User: The target is ribonuclease H from Oceaniferula marina: MKQISIYTDGSSRGNPGPGGFGTLLVYNGHCKELSGGFAKTTNNRMEILAALKGIEALSEPCKITLYSDSKYLIDAMDKGWIHGWRKKGWSRGPNKPLKNADLWQRMSKAVQKHQISWQWVKGHAGHRENERCDALATAAADRKGNPPDPGFEA

The starting minibinder is: MSKEEEFEKDLKKLKDLVKDVKKKRKNGESADQLEMILFMALAEFVKKHPGHPKTEKIKKKIEKFLR

The two are predicted to dock like this:
């Protein structure tokens, strides 16, 4: 099983507002960058999407170490809250649909073939990979003509 | 299989992957997963053939292609 490190960051100008994600995959000392921007989204949506884009890019089962400064993402995955959400039909309780359920459903499917270690990192603490992901996310958010985030309007 | 024969076999696999990515891009199809496969294959190629005189040039060429 191939071992891969994935670094992620999400950014937005306002919440909601223009936003972007940055993702860095590191394999055998080589780096591949992914990024994308959206005209109107949230910081939390971009944090989830940064992880999703890295994971979904892998066509075979991998052993993944994923780094994020998003407690929202890391707690959902590492503490297993996503399993409870799935059992409850992607809901937080009666008449309270789970925010970002579209991305969480995608995440639940994307992670099934991989072995993932979810690692929280303190944001902007001088880690080169996280700084690169922040730069990618910020640049993507600032691009003109970014498309809508289809799941945000719901 | 000799080291040079292994190098050429592995290089052919990289070239075939480059062709497949070019086809996806030309057809307007997503090449994301193929680009990741090529990225990982290149990393393995460099690790397997570090002393070959052509390895660094091949690495830089494919890295530029993947940008």
């Amino acid at each position: 099983m191939k071992q891969i490190s994935i670094y992620t960051d999400g950014s937005s100008r306002g919440n909601p507002g223009p936003g972007g994600f940055g993702t860095l995959l590191v394999y055998n000392g080589h780096c591949k960058e992914l990024s994308g921007g959206f005209a109107k989204t949230t910081n939390n949506r971009m944090e989830i999407l940064a992880a999703l884009k890295g994971i979904e890019a892998l066509s075979e089962p991998c052993k993944i170490t994923l780094y994020s400064d998003s407690k929202y993402l890391i707690d959902a995955m590492d503490k297993g809250w996503i399993h409870g959400w799935r059992k409850k039909g992607w809901s937080r309780g009666p008449n309270k649909p789970l925010k970002n359920a579209d991305l969480w459903q995608r995440m639940s499917k994307a992670v099934q073939k991989h072995q993932i270690s979810w690692q929280w990192v303190k944001g902007h603490a001088g880690h080169r990979e996280n700084e690169r992901c922040d730069a990618l996310a910020t640049a993507a958010a600032d691009r003109k003509g970014n498309p809508p985030d289809p799941g945000f309007e719901a | 299989m000799s080291k040079e024969e292994e190098f050429e076999k592995d290089l052919k696999k990289l070239k075939d992957l480059v062709k497949d990515v070019k086809k996806k891009r030309k057809n307007g199809e997503s090449a994301d997963q193929l680009e990741m496969i090529l990225f990982m294959a290149l990393a393995e190629f460099v690790k397997k053939h570090p002393g070959h005189p052509k390895t660094e040039k091949i690495k830089k060429k494919i890295e530029k292609f993947l940008r």

Expert: Every structure and binding change discussed here is a computed prediction, not a measurement.

User: Does A43N hurt or help the binder's binding?

Expert: It is predicted to hurt badly, so the starting design remains the reference. A43, in the binder's second helix, lies against the target's Y27 and H30, while the mutant finds no reliable placement. The spot is probably too tight for asparagine's larger, polar side chain.

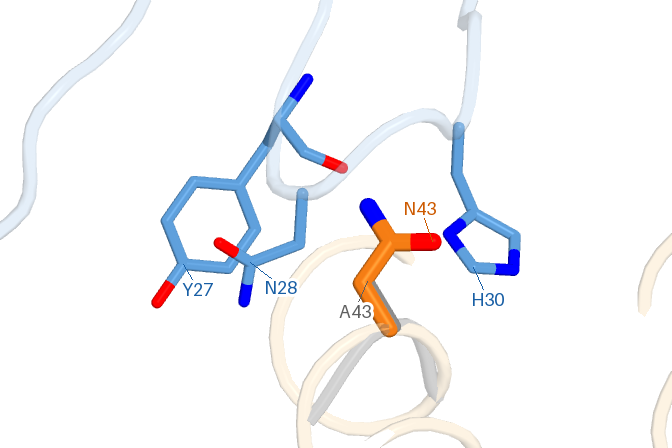
A43N overlaid on the earlier design's pose near target Y27, N28 and H30, with the old side chain gray, the new one orange and target residues blue. These views use one predicted model apiece and draw its polar contacts as dashes; the text follows the consensus of the predictions, so the two can differ.

User: Up, down or flat: how does Q33I+E35A+E44K affect binding?

Expert: Sharply down in the prediction, with no trustworthy pose. In the reference, Q33 hydrogen-bonds to the backbone of target E56, E35 forms a salt bridge with target K32, and E44 pairs with target K2 and hydrogen-bonds to target Y27. Isoleucine and alanine cannot make such bonds, and lysine would put like charges together. Any of the three could be responsible.

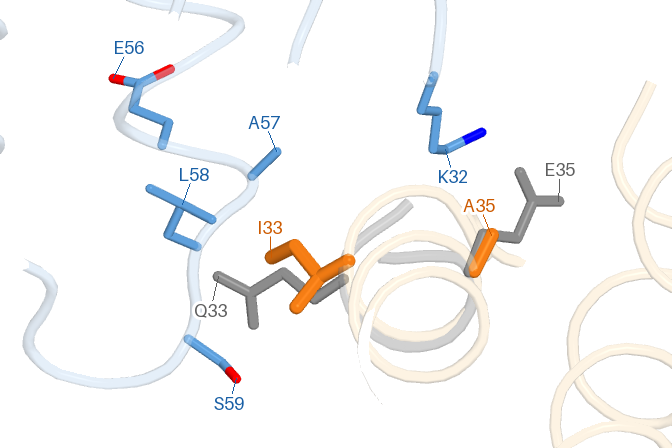
Q33I and E35A overlaid on the earlier pose, near target K32, E56 and S59.

User: True or false: the K59E mutant and the reference bind about equally.

Expert: False; the mutant is predicted to bind better and becomes the reference. K59, in the binder's third helix, only grazes target H30, whereas E59 hydrogen-bonds to it. A carboxylate plausibly suits the histidine ring better than a positive charge does.

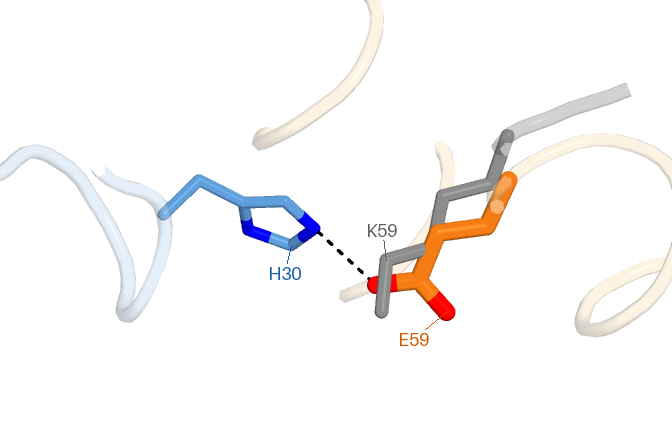
K59E beside target H30.

User: Does E44D+K54L+E56K favour binding or disfavour it?

Expert: The prediction favours it, and all three substitutions join the reference. The shorter D44 keeps the salt bridge to target K2 and the hydrogen bond and packing with Y27, and adds a hydrogen bond to N28. The binder's I37 also settles against target S59. Binder positions 54 and 56, in the third helix, make no lasting contact before or after. That makes aspartate a plausible source of the gain, though its effect is not isolated.

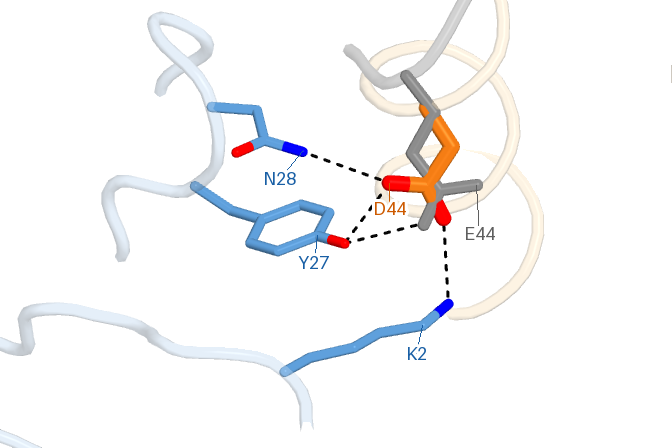
E44D with target K2, Y27 and N28.

User: Is Q33R bad news for binding?

Expert: No, neither good nor bad by the prediction, so Q33 stays. In this reference the glutamine only brushes the target's E56, A57 and S59, and arginine rests against S59. This part of the interface seems to accept either long, polar side chain.

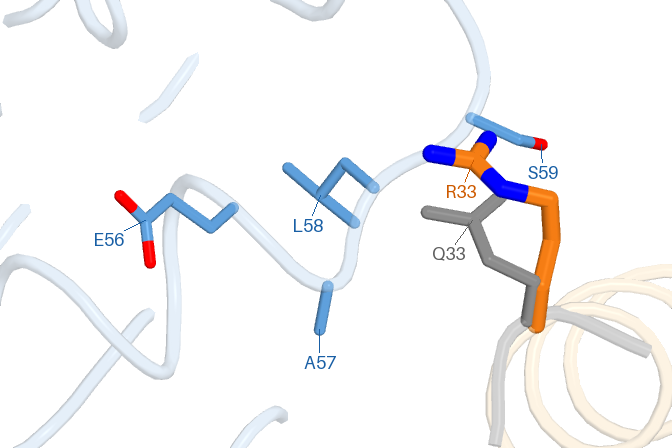
Q33R near target E56, A57, L58 and S59.

User: Does F39Q hurt or help?

Expert: It hurts greatly in the prediction and is dropped. F39, midway along the binder's second helix, spreads over the target's Y27, H30, C31 and K32. With glutamine, no dependable complex emerges. A flexible amide probably cannot replace a flat, nonpolar ring across this stretch of strands.

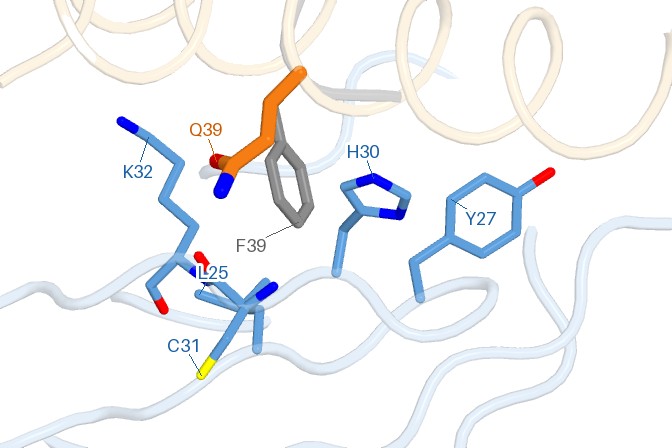
F39Q overlaid on the earlier pose, near target L25, Y27, H30, C31 and K32.

User: Up, down or flat for E59K?

Expert: Predicted binding goes down, so E59 stays. The restored lysine leans on target H30 but loses the hydrogen bond. Glutamate thus outperforms lysine here in two different backgrounds.

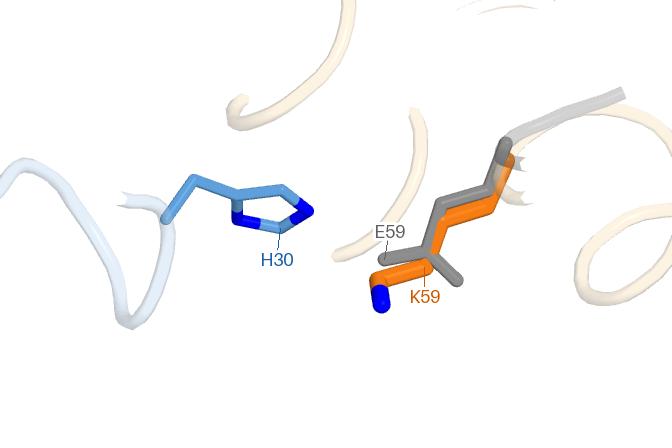
E59K next to target H30.

User: M36Y+E59N binds about as well as the reference. True or false?

Expert: False; it is predicted to bind far worse and is set aside. Y36, in the second helix, keeps methionine's contacts with the target's L25, K32 and A57 and adds L34, while N59 still hydrogen-bonds to target H30. The binder's I37 leaves target S59, but its E35, F39 and L42 gain contacts. These changes do not explain the drop. Tyrosine's bulk or the lost negative charge could be at fault.

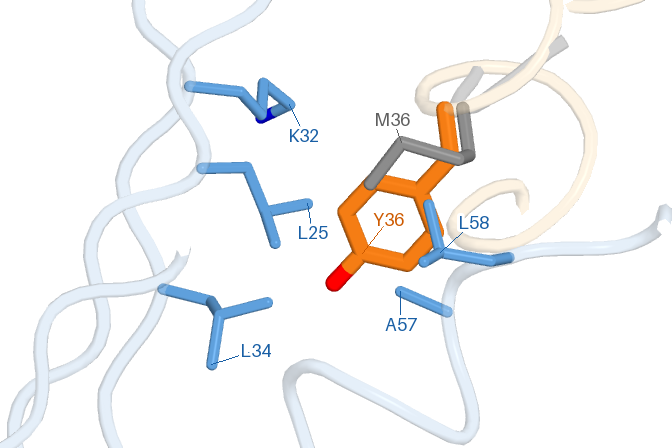
M36Y among target L25, K32, L34, A57 and L58.

User: Does E35D+F39N+D44A favour binding or disfavour it?

Expert: The prediction strongly disfavours it, giving no credible pose, and the reference stands. E35 is only loosely in touch with target K32, but F39N removes the central ring and D44A removes the carboxylate that engages the target's K2, Y27 and N28. Those two are the likelier causes.

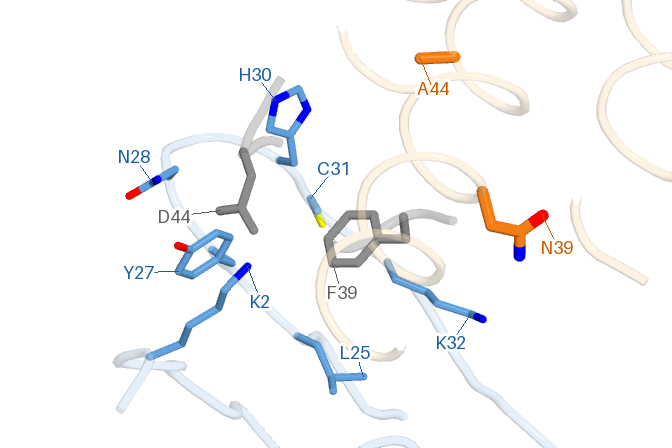
F39N and D44A with target K2, Y27, N28, H30 and K32.

User: Is F39Y+A43D+E63S bad news?

Expert: Yes, predicted binding falls steeply, and none is kept. Y39 hydrogen-bonds to target H30 and lies against it, but loses phenylalanine's contacts with Y27, C31 and K32. D43 trades alanine's packing for a hydrogen bond to target Y27, and position 63, in the third helix, loses its faint touch on target H30. The binder shifts: its D32 reaches the target's K32 and E33, while its M36 leaves target A57 and its D44 leaves target Y27. The new hydrogen bonds apparently cannot make up for the disrupted packing.

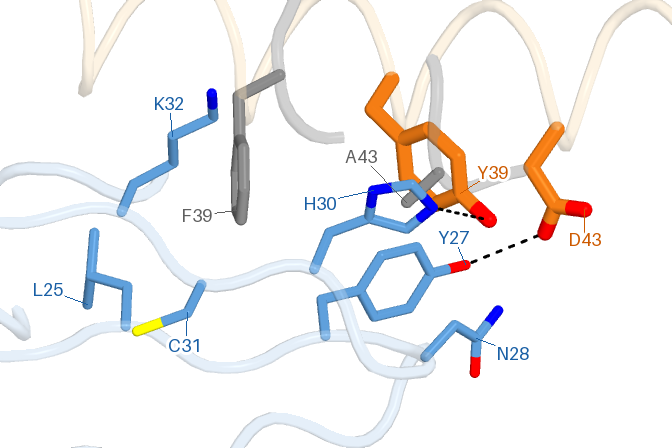
F39Y and A43D with target Y27, H30, C31 and K32.

User: Does M36V hurt or help?

Expert: It is predicted to help, and V36 enters the reference. Valine keeps the contacts with the target's L25 and A57 and gives up K32. Nearby, the binder's D32 now meets target L34, and its Q33 rests on target A57 and hydrogen-bonds to the backbone of target E56. A compact hydrophobic side chain may let this end of the helix sit closer.

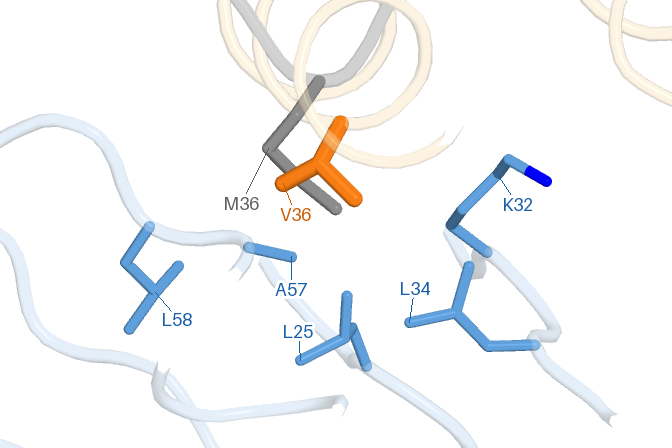
M36V near target L25, K32, L34 and A57.

User: Is binding up, down or flat with S30N+I37K?

Expert: Up, according to the prediction, and both carry forward. Binder position 30, in a loop, has no stable target contact either way. K37 only skims target S59, where isoleucine packed, and the binder's Q33 now lies against that serine. A polar residue may suit this edge better, but the contacts say little, and neither substitution is tested alone.

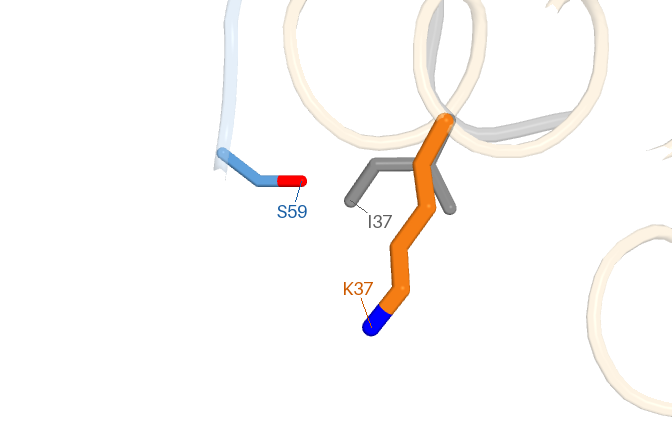
I37K beside target S59.

User: True or false: V46M+K47L+E59L and the reference bind about equally.

Expert: True, about equally in the prediction, so the reference is unchanged. Toward the end of the second helix, M46 sits on target H30 as valine does, and L47 grazes target N28 as lysine does. L59 gives up the hydrogen bond to target H30, and the binder's E35 no longer packs against target K32. That hydrogen bond therefore seems dispensable, unless the other substitutions compensate.

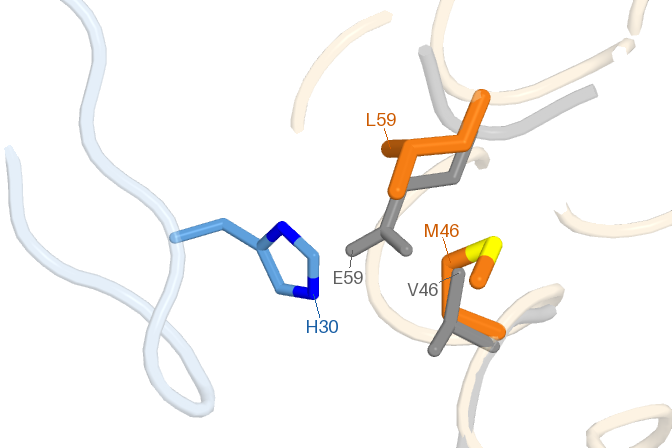
V46M and E59L around target H30.

User: Does F39L+V46T+E59Q favour binding or disfavour it?

Expert: It disfavours predicted binding and is not adopted. F39 by now covers the target's L25, V26, Y27, H30, C31 and K32, whereas leucine reaches only H30 and C31. T46 and Q59 both loosen their hold on target H30. The binder's D44 loses its hydrogen bond to target N28, though its V36 picks up target K32. The smaller footprint at 39 is a likely contributor, but cannot be separated from the rest.

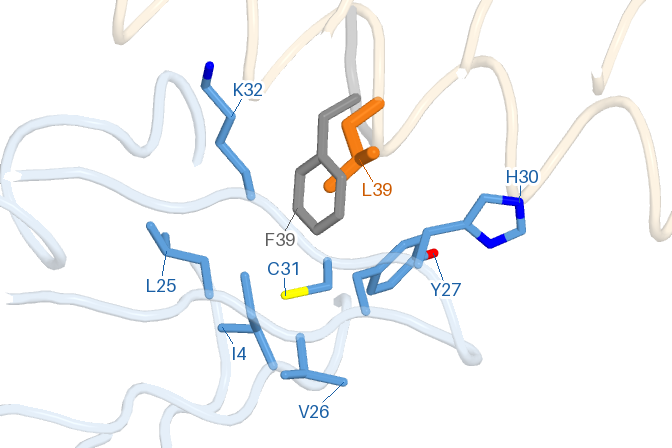
F39L with target L25, V26, Y27, H30, C31 and K32.

User: Is F39K+D44E bad news for binding?

Expert: Yes, very bad in the prediction: the mutant has no convincing placement and is discarded. Glutamate at 44 is compatible with a pose in the starting design, so suspicion falls mainly on K39. It would put a positive charge where the ring lies, close to target K32.

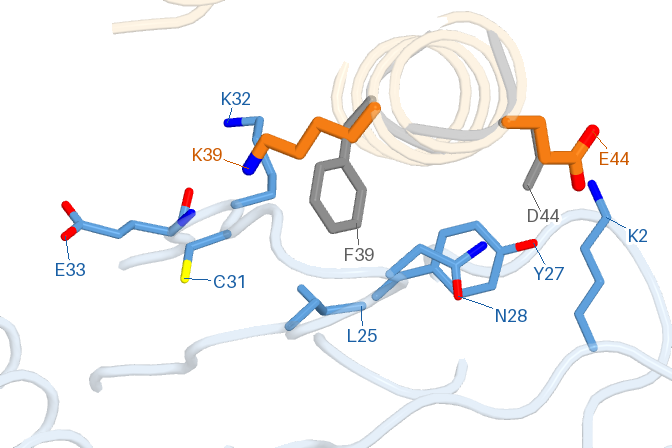
F39K and D44E overlaid on the earlier pose, near target K2, Y27, N28 and K32.

User: Does V46S hurt or help?

Expert: Neither, as predicted, and V46 stays. Valine rests on target H30 and serine hardly reaches it, so this contact appears to contribute little.

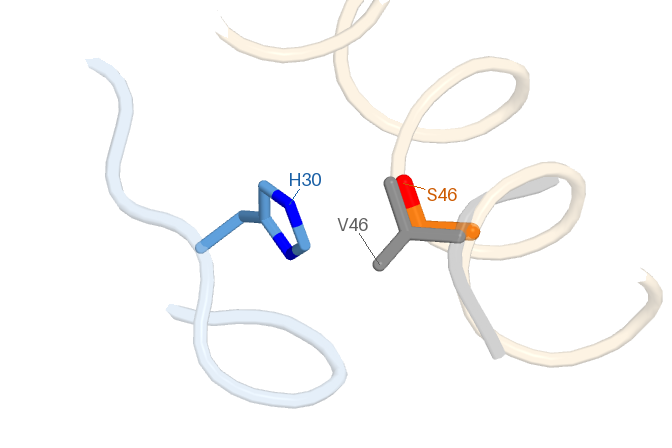
V46S near target H30.

User: Up, down or flat for M40Y+K47N?

Expert: Far down in the prediction, so neither is kept. M40, in the second helix, lies on the target's K2 and Y27, and tyrosine adds I4 and L58. N47 loses lysine's slight contact with target N28, and the binder's D32 comes away from target L34. The rigid ring may wedge the helix out of its best position, though the contacts alone do not account for so large a loss.

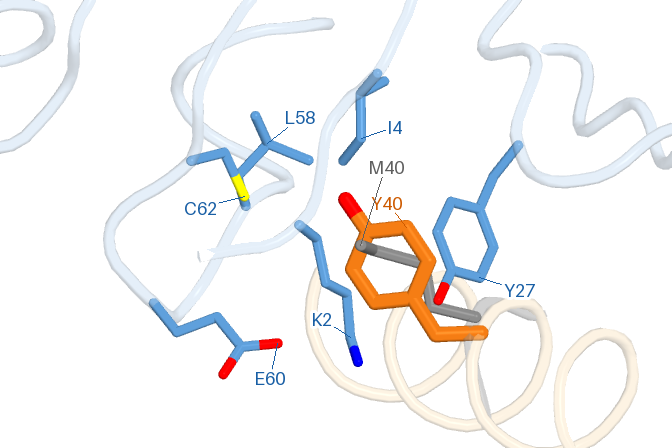
M40Y among target K2, I4, Y27 and L58.

User: K37N binds about as well as the reference. True or false?

Expert: True, the predictions are about equal, and K37 stays. Asparagine turns a glancing contact with target S59 into a hydrogen bond, and the binder's M40 gains target L58. An exposed hydrogen bond may add little because water can satisfy the same groups.

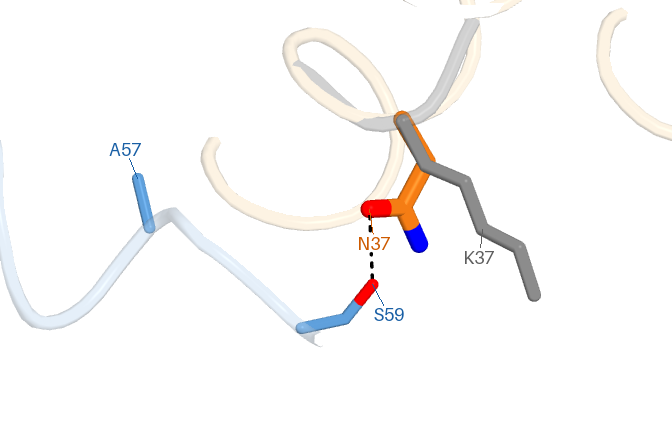
K37N beside target A57 and S59.

User: Which design is best overall?

Expert: The one carrying S30N+M36V+I37K+E44D+K54L+E56K+K59E, which has a confidently modelled interface and is predicted to bind far better than the start.

Its sequence is: MSKEEEFEKDLKKLKDLVKDVKKKRKNGENADQLEVKLFMALADFVKKHPGHPLTKKIEKKIEKFLR

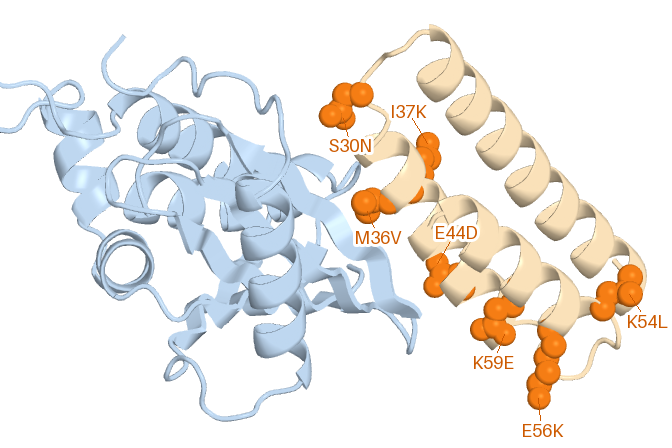
The final complex, with the target pale blue, the binder pale orange and side chains that differ from the start as orange spheres.

User: What does this target want from a binder?

Expert: The predictions favour a helix that lays a nonpolar face across the target's strands from L25 to K32. Phenylalanine at binder position 39 is its centre, and every mutant replacing it fares worse. Around it, they favour compact valine at 36 against target L25 and A57, methionine at 40 against target K2 and Y27, and small alanine at 43 against target Y27 and H30.

Acidic side chains border this patch. The best design uses D44 for the target's K2, Y27 and N28, and E35 for target K32. Its E59 faces target H30, where glutamate is preferred to lysine. Binder positions 33, 37 and 46 accept some variation.

The predictions argue against polar or charged residues at 39 and 43 and, less certainly, against tyrosine at 36 or 40 and losing the acid at 44. Extra contacts or hydrogen bonds alone do not ensure better predicted binding.